# Minibinder variants against Brucella aspartate/glutamate leucyltransferase

The target is aspartate/glutamate leucyltransferase from Brucella melitensis biotype 2.

Target sequence: MTHQPQQSPQFFLTAPSPCPYLEGQQERKVYTHLVGDKANEINDLLTQGGFRRSQNIAYRPACEVCRACISVRILAGEFEMTRNMRRVWSQNRDLIGRVHKAQPSTEQYALFRDYLDARHRSGGMSDMTVLDYAMMIEDTHVNTQIIEYRRRGPDSFMSAKGDGELIAVALTDVMADGLSMVYSFFSPHMQERSLGTYMILDHIERARAAGLPHVYLGYWVEGSRKMQYKIRFTPQEHLGPRGWQRFEG

Starting binder sequence: QISQFAVDDIAQIIIVTALIFGKKITEEQLSKLLKEFLKRRGDGFDTSQVFQILIQLLNAILNDDRYKIQ

Predicted complex (target, then binder):
């Protein structure tokens, strides 16, 4: 029996605009709305089809001349840490990641602003107010969660109610076949911890523990230095013309 | 002339997306639909207009039981 939504979504195309990843390039996106009772089921299907969720929209690049954006998913069950990854994992063992409902907090927003300010506000998120942040977290009709990563503190003011200082946050969709890392941000003051890498490793471990085969990382952009880290998590698959294919590296 | 490279990319998006929602269409079938649409509308389409037509075709395919996988 084919499991399909009762009503097929309608797709749209954005106007061309400057590409946020590759200078001098134009981008366009195919998108649909993720609203209503079937939004989670549709997001599940579209993520496997190379779409990425942003709030209540699922989109996929459909650029006129550029093919640099490549959908990536890690094969969680086959994944083995490199020596460097084991070092990063061990270096962050004082962090506890706890799953919360997708609800914004002022603490999260403060960290988010620190993160954006340190990265010189690349892309469309640079102008986000606290209300925009809250909408990013809450305006979803799909199975989304927040993972808060905090330092373990023996006697912090948070010890009776939770853990210590908030260091990193992941916004994660729980899919039928994996975890999709929609967005993440972390303290810019702890660069030696490689928190971006750590959060991906943590998601791989969570997916493996749940028996889920995939961790979706969104798009790797060939030619973008910012995105090079995504291809280091092997084995992984890239979405090509014939479907998901193993990436040799 | 319209870039074949760009048309091939969006065609794959359409084919994969249709398949996800239980509709099968080949590159050949999609090319035929596009050519018929362009013929009826005349000549002189730029790439952006072709992309819009292809998205219209995707939406039509998704709502057309002739493409339903059996």
């Amino acid at each position: 029996m084919t499991h399909q939504p009762q009503q097929s979504p309608q797709f749209f195309l954005t106007a061309p605009s400057p590409c946020p990843y590759l200078e001098g390039q134009q981008e366009r996106k195919v998108y649909t709305h993720l609203v209503g009772d079937k939004a989670n089921e549709i997001n599940d299907l579209l993520t496997q089809g190379g779409f990425r969720r942003s709030q209540n929209i699922a989109y996929r690049p459909a650029c006129e001349v550029c093919r640099a954006c490549i959908s990536v998913r890690i094969l969680a069950g086959e994944f083995e840490m490199t020596r460097n990854m084991r070092r990063v994992w061990s270096q962050n063992r004082d962090l506890i990641g706890r799953v919360h409902k997708a609800q914004p907090s002022t603490e999260q927003y403060a960290l988010f602003r620190d993160y954006l300010d340190a990265r010189h506000r690349s892309g469309g998120m640079s102008d986000m107010t606290v209300l925009d942040y809250a909408m990013m977290i809450e305006d979803t009709h799909v199975n989304t969660q927040i993972i808060e990563y905090r330092r373990r503190g023996p006697d912090s003011f948070m010890s009776a109610k939770g853990d210590g200082e908030l260091i990193a946050v992941a916004l994660t969709d729980v899919m039928a076949d994996g975890l999709s890392m929609v967005y993440s941000f972390f303290s810019p003051h702890m660069q030696e911890r490689s928190l971006g890498t750590y959060m991906i490793l943590d998601h791989i471990e969570r997916a493996r523990a749940a028996g889920l085969p995939h961790v979706y990382l969104g798009y790797w952009v060939e030619g973008s230095r910012k995105m090079q880290y995504k291809i280091r998590f092997t084995p992984q698959e890239h979405l090509g013309p014939r479907g998901w294919q193993r990436f040799e590296g | 002339q319209i870039s074949q490279f760009a048309v091939d990319d969006i065609a794959q998006i359409i084919i994969v997306t249709a398949l996800i929602f239980g509709k099968k269409i080949t590159e050949e079938q999609l090319s035929k639909l596009l050519k018929e649409f362009l013929k009826r509308r005349g000549d002189g389409f730029d790439t952006s207009q072709v992309f819009q037509i292809l998205i219209q075709l995707l939406n039509a395919i998704l709502n057309d039981d002739r493409y339903k996988i059996q």

All structures and binding effects described here are computed predictions rather than measurements.

1. If D9N is engineered into the starting binder, the target is predicted to find it a tighter partner. Asp9, on binder helix 1, forms a salt bridge with target Arg67. Asn9 replaces this with a hydrogen bond and also bonds to the backbone of target Cys63 and Cys66. An amide can donate hydrogen bonds where a carboxylate cannot, which probably suits this loop. D9N becomes the baseline.

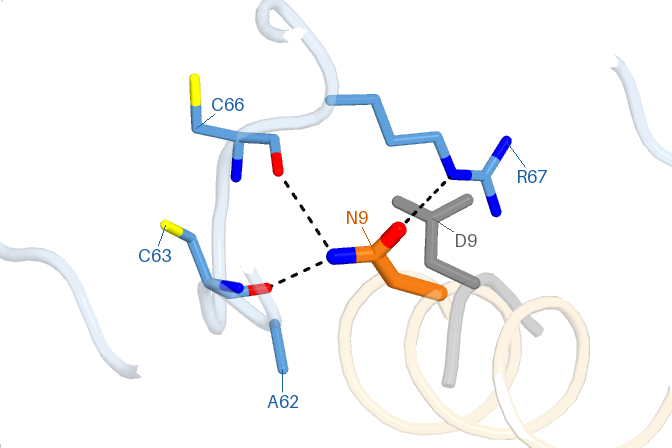
D9N beside target Ala62, Cys63, Cys66 and Arg67, with the old side chain gray, the new one orange and target residues blue. Each close-up shows one of several predicted models, with close polar atoms joined by dashes; the text counts only contacts that most of the models share.

2. The thing to know about F5L/N59H is that it weakens the predicted interaction. On binder helix 1, Phe5 lies along target Glu64 through Arg67, whereas Leu5 reaches only Val65 and Arg67. On helix 3, His59 keeps the contacts of Asn59, including the hydrogen bond to the backbone of target Phe11. Reduced coverage of the loop may be the cost, but neither mutation is tested alone. The baseline stays.

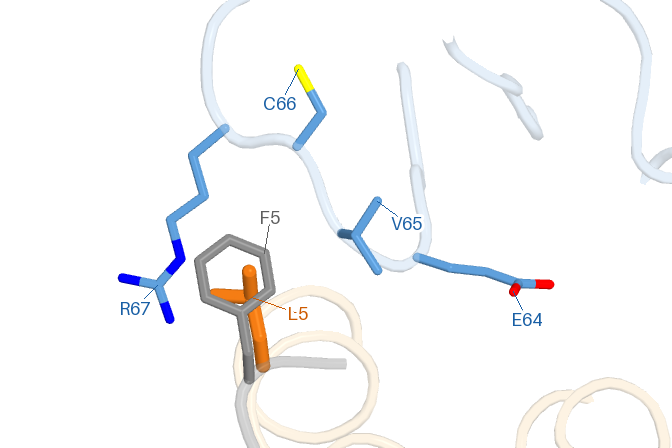
F5L with target Glu64, Val65, Cys66 and Arg67.

3. Basically, N9W pushes predicted binding downward. The binder's Trp9 still rests against target Arg67, but the hydrogen bonds from this position to Cys63, Cys66 and Arg67 disappear. Binder Phe5 and Ala6 also lose contact with target Glu64. The bulky indole seems unable to place a donor where the small amide does, and the mutation is dropped.

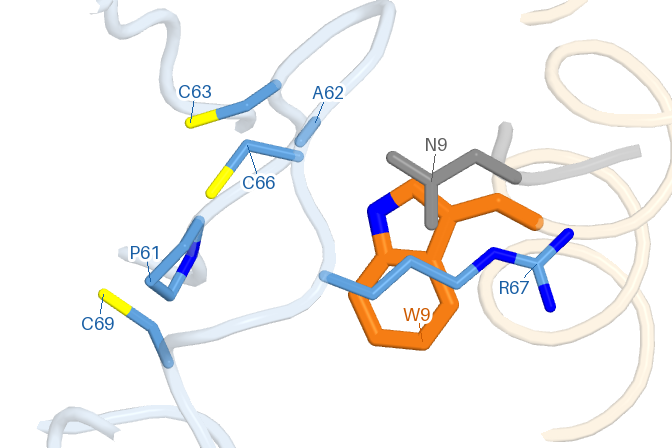
N9W with target Pro61, Ala62, Cys63, Cys66 and Arg67.

4. In the modelled complex, I20A/S48D is a roughly affinity-neutral change. Shortening binder Ile20, on helix 1, removes most of its contact with target Leu45 and Gly49. On helix 3, Asp48 turns the serine's hydrogen bond with target Arg28 into a salt bridge. A loss and a gain may cancel, or both may be minor. Neither mutation is kept.

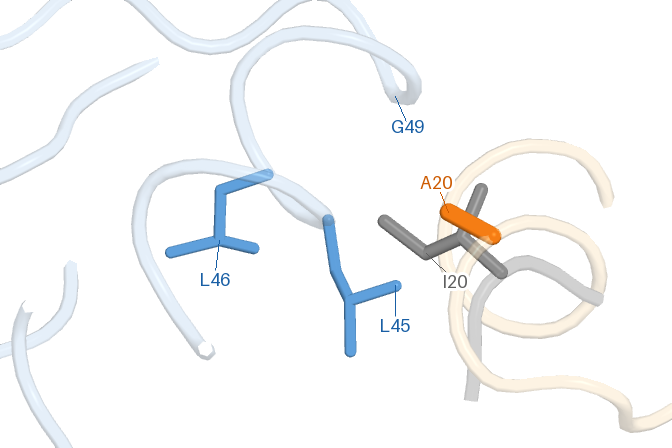
I20A with target Leu45, Leu46 and Gly49.

5. With L58Y, the binder is expected to bind much less tightly. Leucine and tyrosine at this helix 3 position both touch target Phe11. With tyrosine, however, binder Thr17 loses that ring, and binder Asn9 loses its hydrogen bonds to target Cys66 and Arg67. The larger, more polar side chain may fit poorly around Phe11 and disturb helix 1. Leu58 stays.

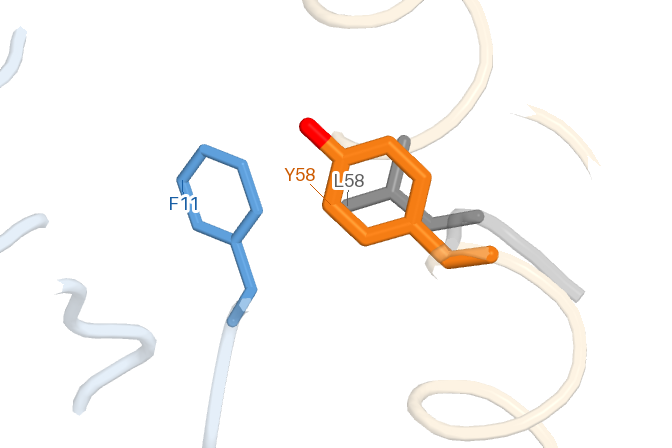
L58Y with target Phe11.

6. The computed verdict on D8Q/G22N is essentially unchanged binding. Binder position 8, on helix 1, only grazes target Arg67 as either aspartate or glutamine, and loop position 22 has no lasting contact before or after. Both appear peripheral. Binder Asn9 loses its bond to target Cys66 without evident cost. The baseline remains D9N.

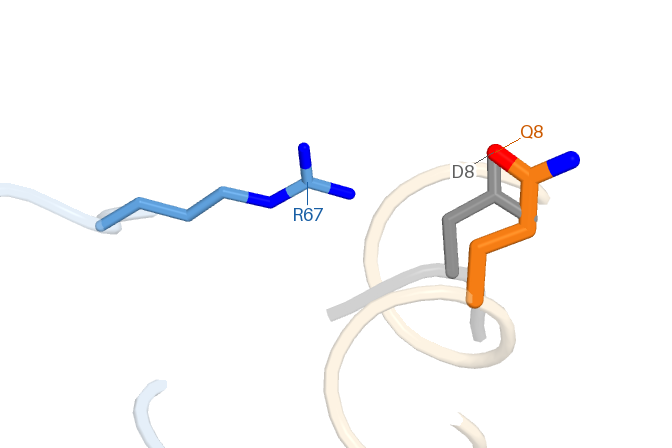
D8Q with target Arg67.

7. If G22Q is built into the baseline, the target is predicted to find it much the same partner. Like glycine, glutamine in this binder loop makes no persistent contact with the target. This supports the inference that position 22 tolerates a polar side chain without benefiting from it. The mutation is not carried forward.

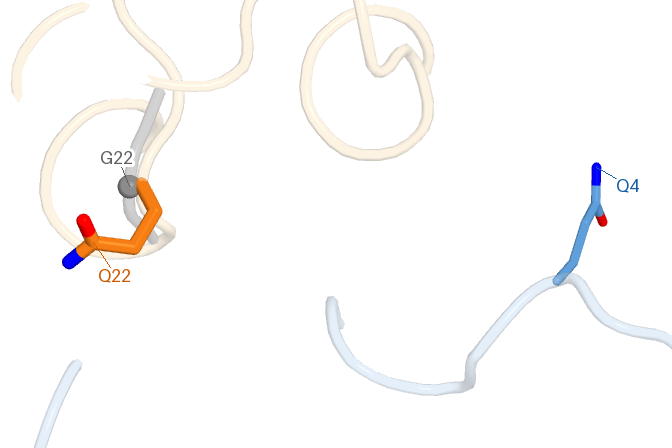
G22Q with target Gln4.

8. The thing to know about N59E is that it greatly weakens the predicted interaction. Binder Asn59 sits against target Gln10 and Phe11 and hydrogen-bonds to the Phe11 backbone. The glutamate variant cannot be placed reliably, so its contacts are unknown. Asparagine and histidine can both donate a hydrogen bond here, and a charged side chain with no donor is plausibly a poor substitute. Asn59 is retained.

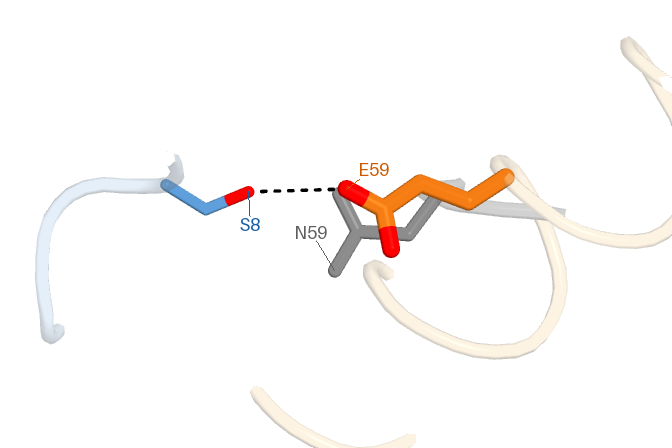
N59E with target Ser8, the previous binder superimposed on the new pose.

9. Basically, N9R/T17I pushes predicted binding upward. Binder Arg9 keeps a hydrogen bond to the backbone of target Cys63 and still lies against Arg67, although its positive charge is close to target Arg60 and Arg67. Further along helix 1, Ile17 touches target Phe11 and Phe51, as threonine does. A fully nonpolar side chain probably suits those rings better, but the credit cannot be divided between the mutations. Both enter the baseline.

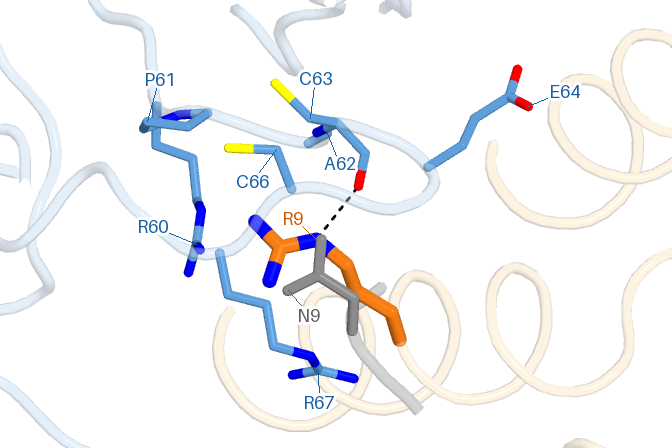
N9R with target Arg60 through Glu64, Cys66 and Arg67.

10. For the binder in complex with the target, I17R/L62T is predicted to be a strongly affinity-reducing change. In the baseline, binder Ile17 and Leu62 meet target Phe11 from helices 1 and 3, and the Leu62 backbone bonds to target Ser8. The variant has no dependable bound arrangement. Adding a charge while trimming a leucine probably spoils this hydrophobic cluster, though either mutation could dominate. Both are discarded.

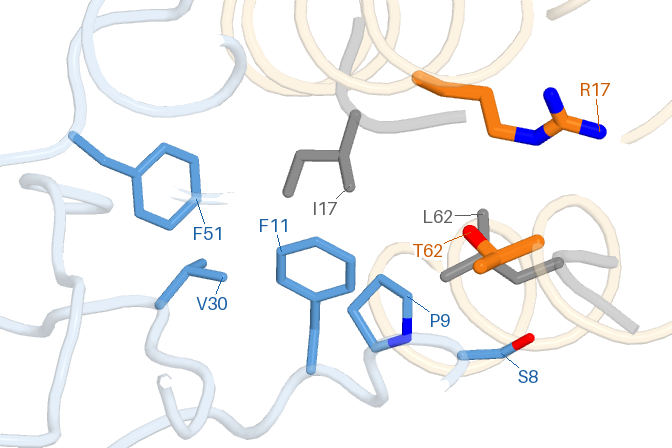
L62T and I17R with target Ser8, Pro9, Phe11, Val30 and Phe51.

11. With I20L/N59F, the binder is expected to bind far less tightly. Binder Leu20 keeps the isoleucine's contacts with target Leu45 and Leu46 and adds Gly49. Binder Phe59 lies against target Ser8, Pro9 and Phe11, but its ring cannot make the asparagine's hydrogen bond to the Phe11 backbone, and the binder shifts position. Given N59E, that missing bond is the likelier cause, although I20L is not tested separately. The baseline holds.

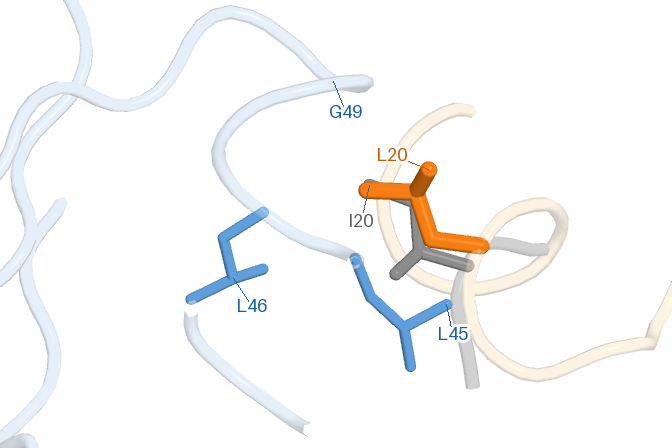
I20L with target Leu45, Leu46 and Gly49.

12. The computed verdict on R9F/L58R is sharply reduced binding. The placement of this variant is too uncertain to give new contacts. Phenylalanine cannot reproduce the hydrogen bond from binder Arg9 to target Cys63, and arginine puts a charge where binder Leu58 meets target Phe11. Either could account for the decline, and neither is kept.

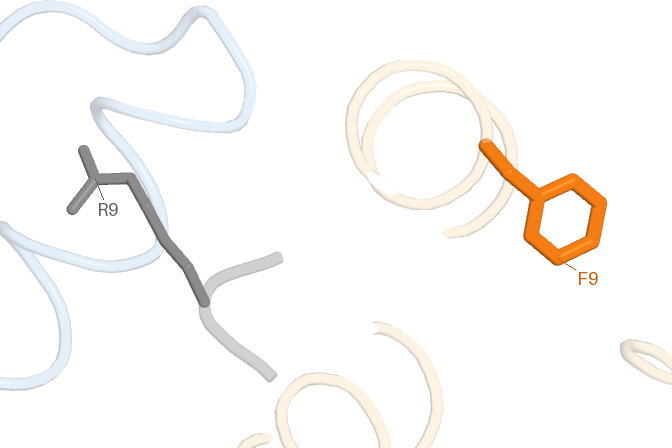
R9F, with the previous binder superimposed on the new pose.

13. If F21T is engineered into the baseline, the target is predicted to find it a looser partner. Phe21, on binder helix 1, nestles among target Pro9, Phe11, Ile42 and Leu46, while threonine reaches only Phe11. A large hydrophobic side chain appears necessary to span the space between the target's N-terminal loop and the neighboring helix. Phe21 stays.

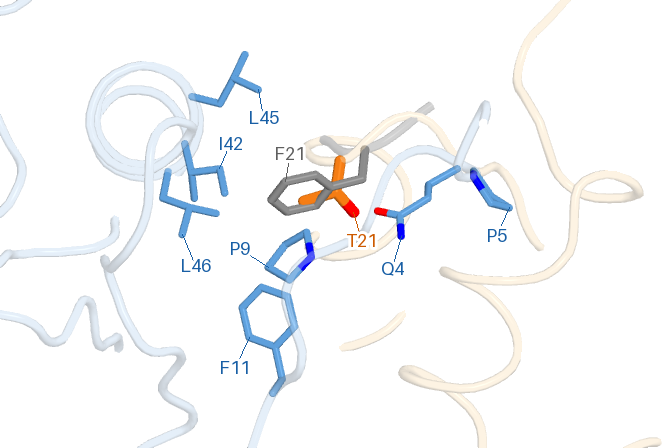
F21T with target Pro9, Phe11, Ile42, Leu45 and Leu46.

14. The thing to know about A6Y is that it weakens the modelled interaction. Ala6, on binder helix 1, touches target Glu64. Tyrosine adds contact with target Cys63 and a hydrogen bond to the Ala62 backbone, but binder Ser48 and Phe51 both lose touch with target Arg28. The extra bulk may make local contacts at the expense of the fit nearby. Ala6 is retained.

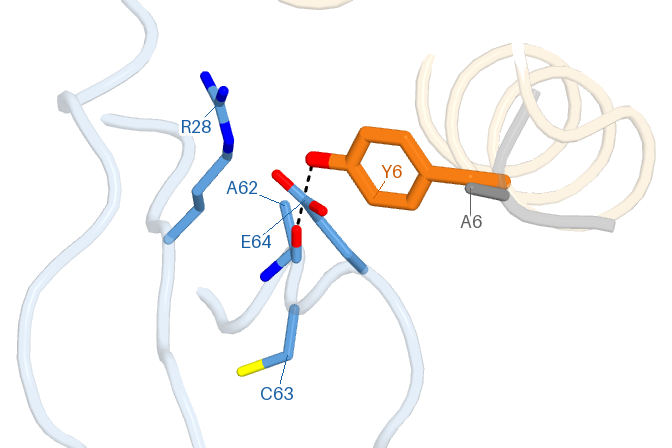
A6Y with target Arg28, Ala62, Cys63 and Glu64.

15. Basically, F5E/D46S leaves predicted binding about where it is. In this baseline, binder Phe5 rests on target Val65 and Arg67, whereas Glu5 merely brushes target Glu64. Binder loop position 46 has no stable contact as either residue. The ring therefore seems dispensable here, which makes lost packing a doubtful explanation for design 2 and leaves N59H as a possible cause there. Neither F5E nor D46S is adopted.

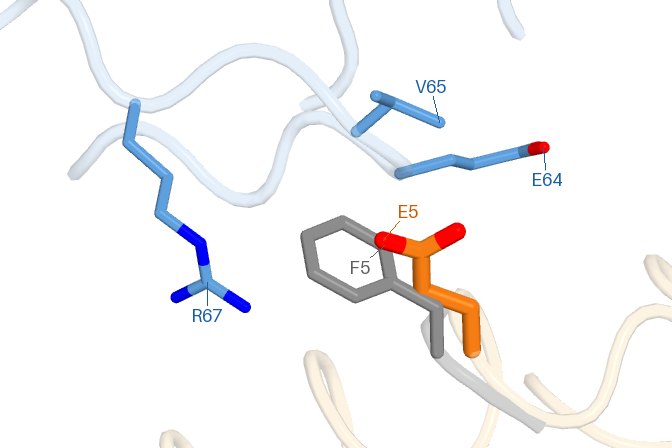
F5E with target Glu64, Val65 and Arg67.

16. In the modelled complex, R9V is an affinity-reducing change. Binder Val9 still touches target Arg67 and removes the crowding of positive charges, but it gives up the hydrogen bond to the backbone of target Cys63. As with tryptophan, the result suggests that packing alone is insufficient at this position. Arg9 stays.

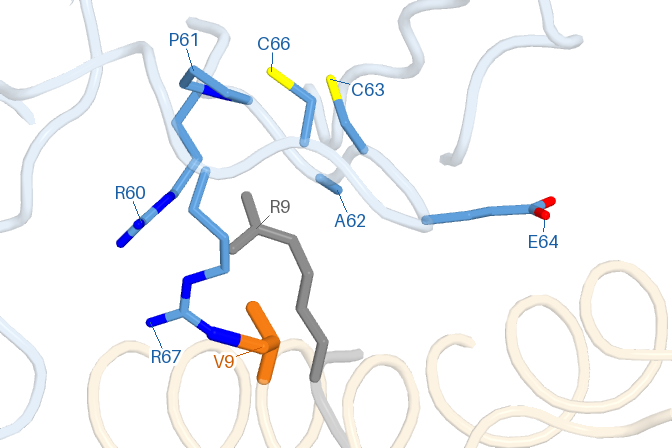
R9V with target Arg60 through Glu64, Cys66 and Arg67.

17. With F51Q, the binder is expected to bind about as tightly as the baseline. The binder's Phe51, on helix 3, lies against target Leu13, Arg28 and Glu64. Glutamine keeps the Leu13 contact and hydrogen-bonds to Arg28, so this partly polar patch apparently does not require an aromatic ring. The baseline is unchanged.

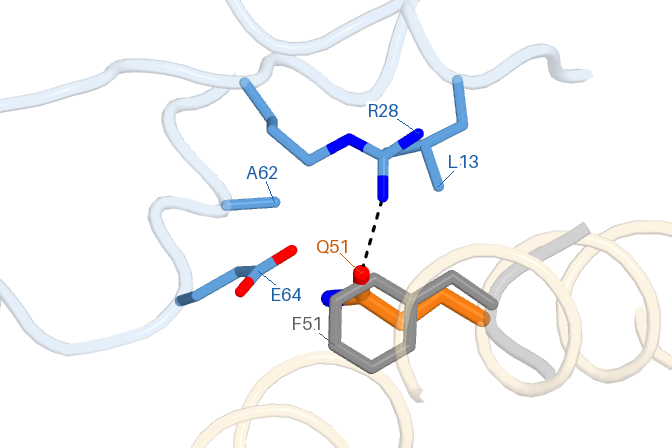
F51Q with target Leu13, Arg28, Ala62 and Glu64.

18. The computed verdict on Q12E/F51L is improved binding. On binder helix 1, Gln12 hardly reaches target Arg67, while Glu12 forms a salt bridge with it. Binder Leu51 keeps target Leu13 and Glu64 but releases Arg28. Meanwhile, binder Arg9 moves its hydrogen bond from the backbone of target Cys63 to that of Pro61. The new charge pair is a plausible source of the gain, though neither mutation is isolated. Both are carried forward.

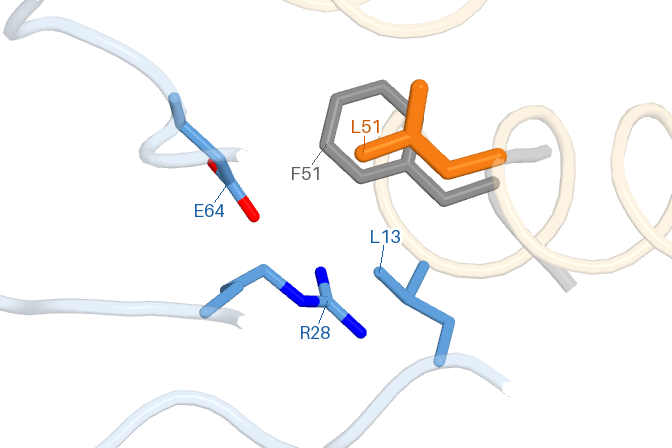
F51L with target Leu13, Arg28 and Glu64.

Design 18 is the best overall. It carries D9R/Q12E/T17I/F51L relative to the starting binder and is predicted to bind far better, with a confidently modelled interface.

Final binder sequence: QISQFAVDRIAEIIIVIALIFGKKITEEQLSKLLKEFLKRRGDGFDTSQVLQILIQLLNAILNDDRYKIQ

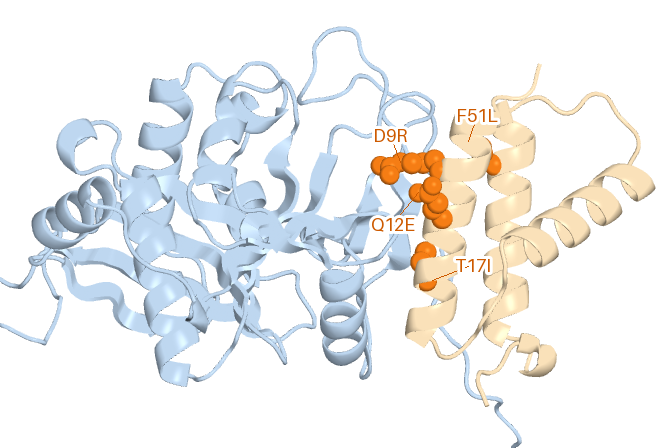
The whole final complex, with the target pale blue, the binder pale orange and the side chains that differ from the start as orange spheres.

The predictions favor a binder that surrounds target Phe11 with nonpolar side chains from helices 1 and 3, here Ile17, Phe21, Ile55, Leu58 and Leu62. Binder position 21 does better with a large hydrophobic ring than with threonine, and position 58 with leucine than with tyrosine. Beside this cluster, binder position 59 favors a compact donor such as asparagine for the backbone of target Phe11.

Around target Pro61 to Arg67, the predictions favor polar contacts. Binder position 9 does best with a side chain that hydrogen-bonds to the target backbone, as asparagine and arginine do, and position 6 with a small one. Binder Glu12, paired with target Arg67, is favored in combination with Leu51. Binder positions 8, 22 and 46 tolerate the polar replacements tried.

The changes to avoid, on these predictions, are bulk at binder positions 6 and 58, a small residue at 21, hydrophobic residues at 9 and side chains without a donor at 59. Arginine at 17 or 58 also looks unfavorable, although that evidence comes only from paired mutations.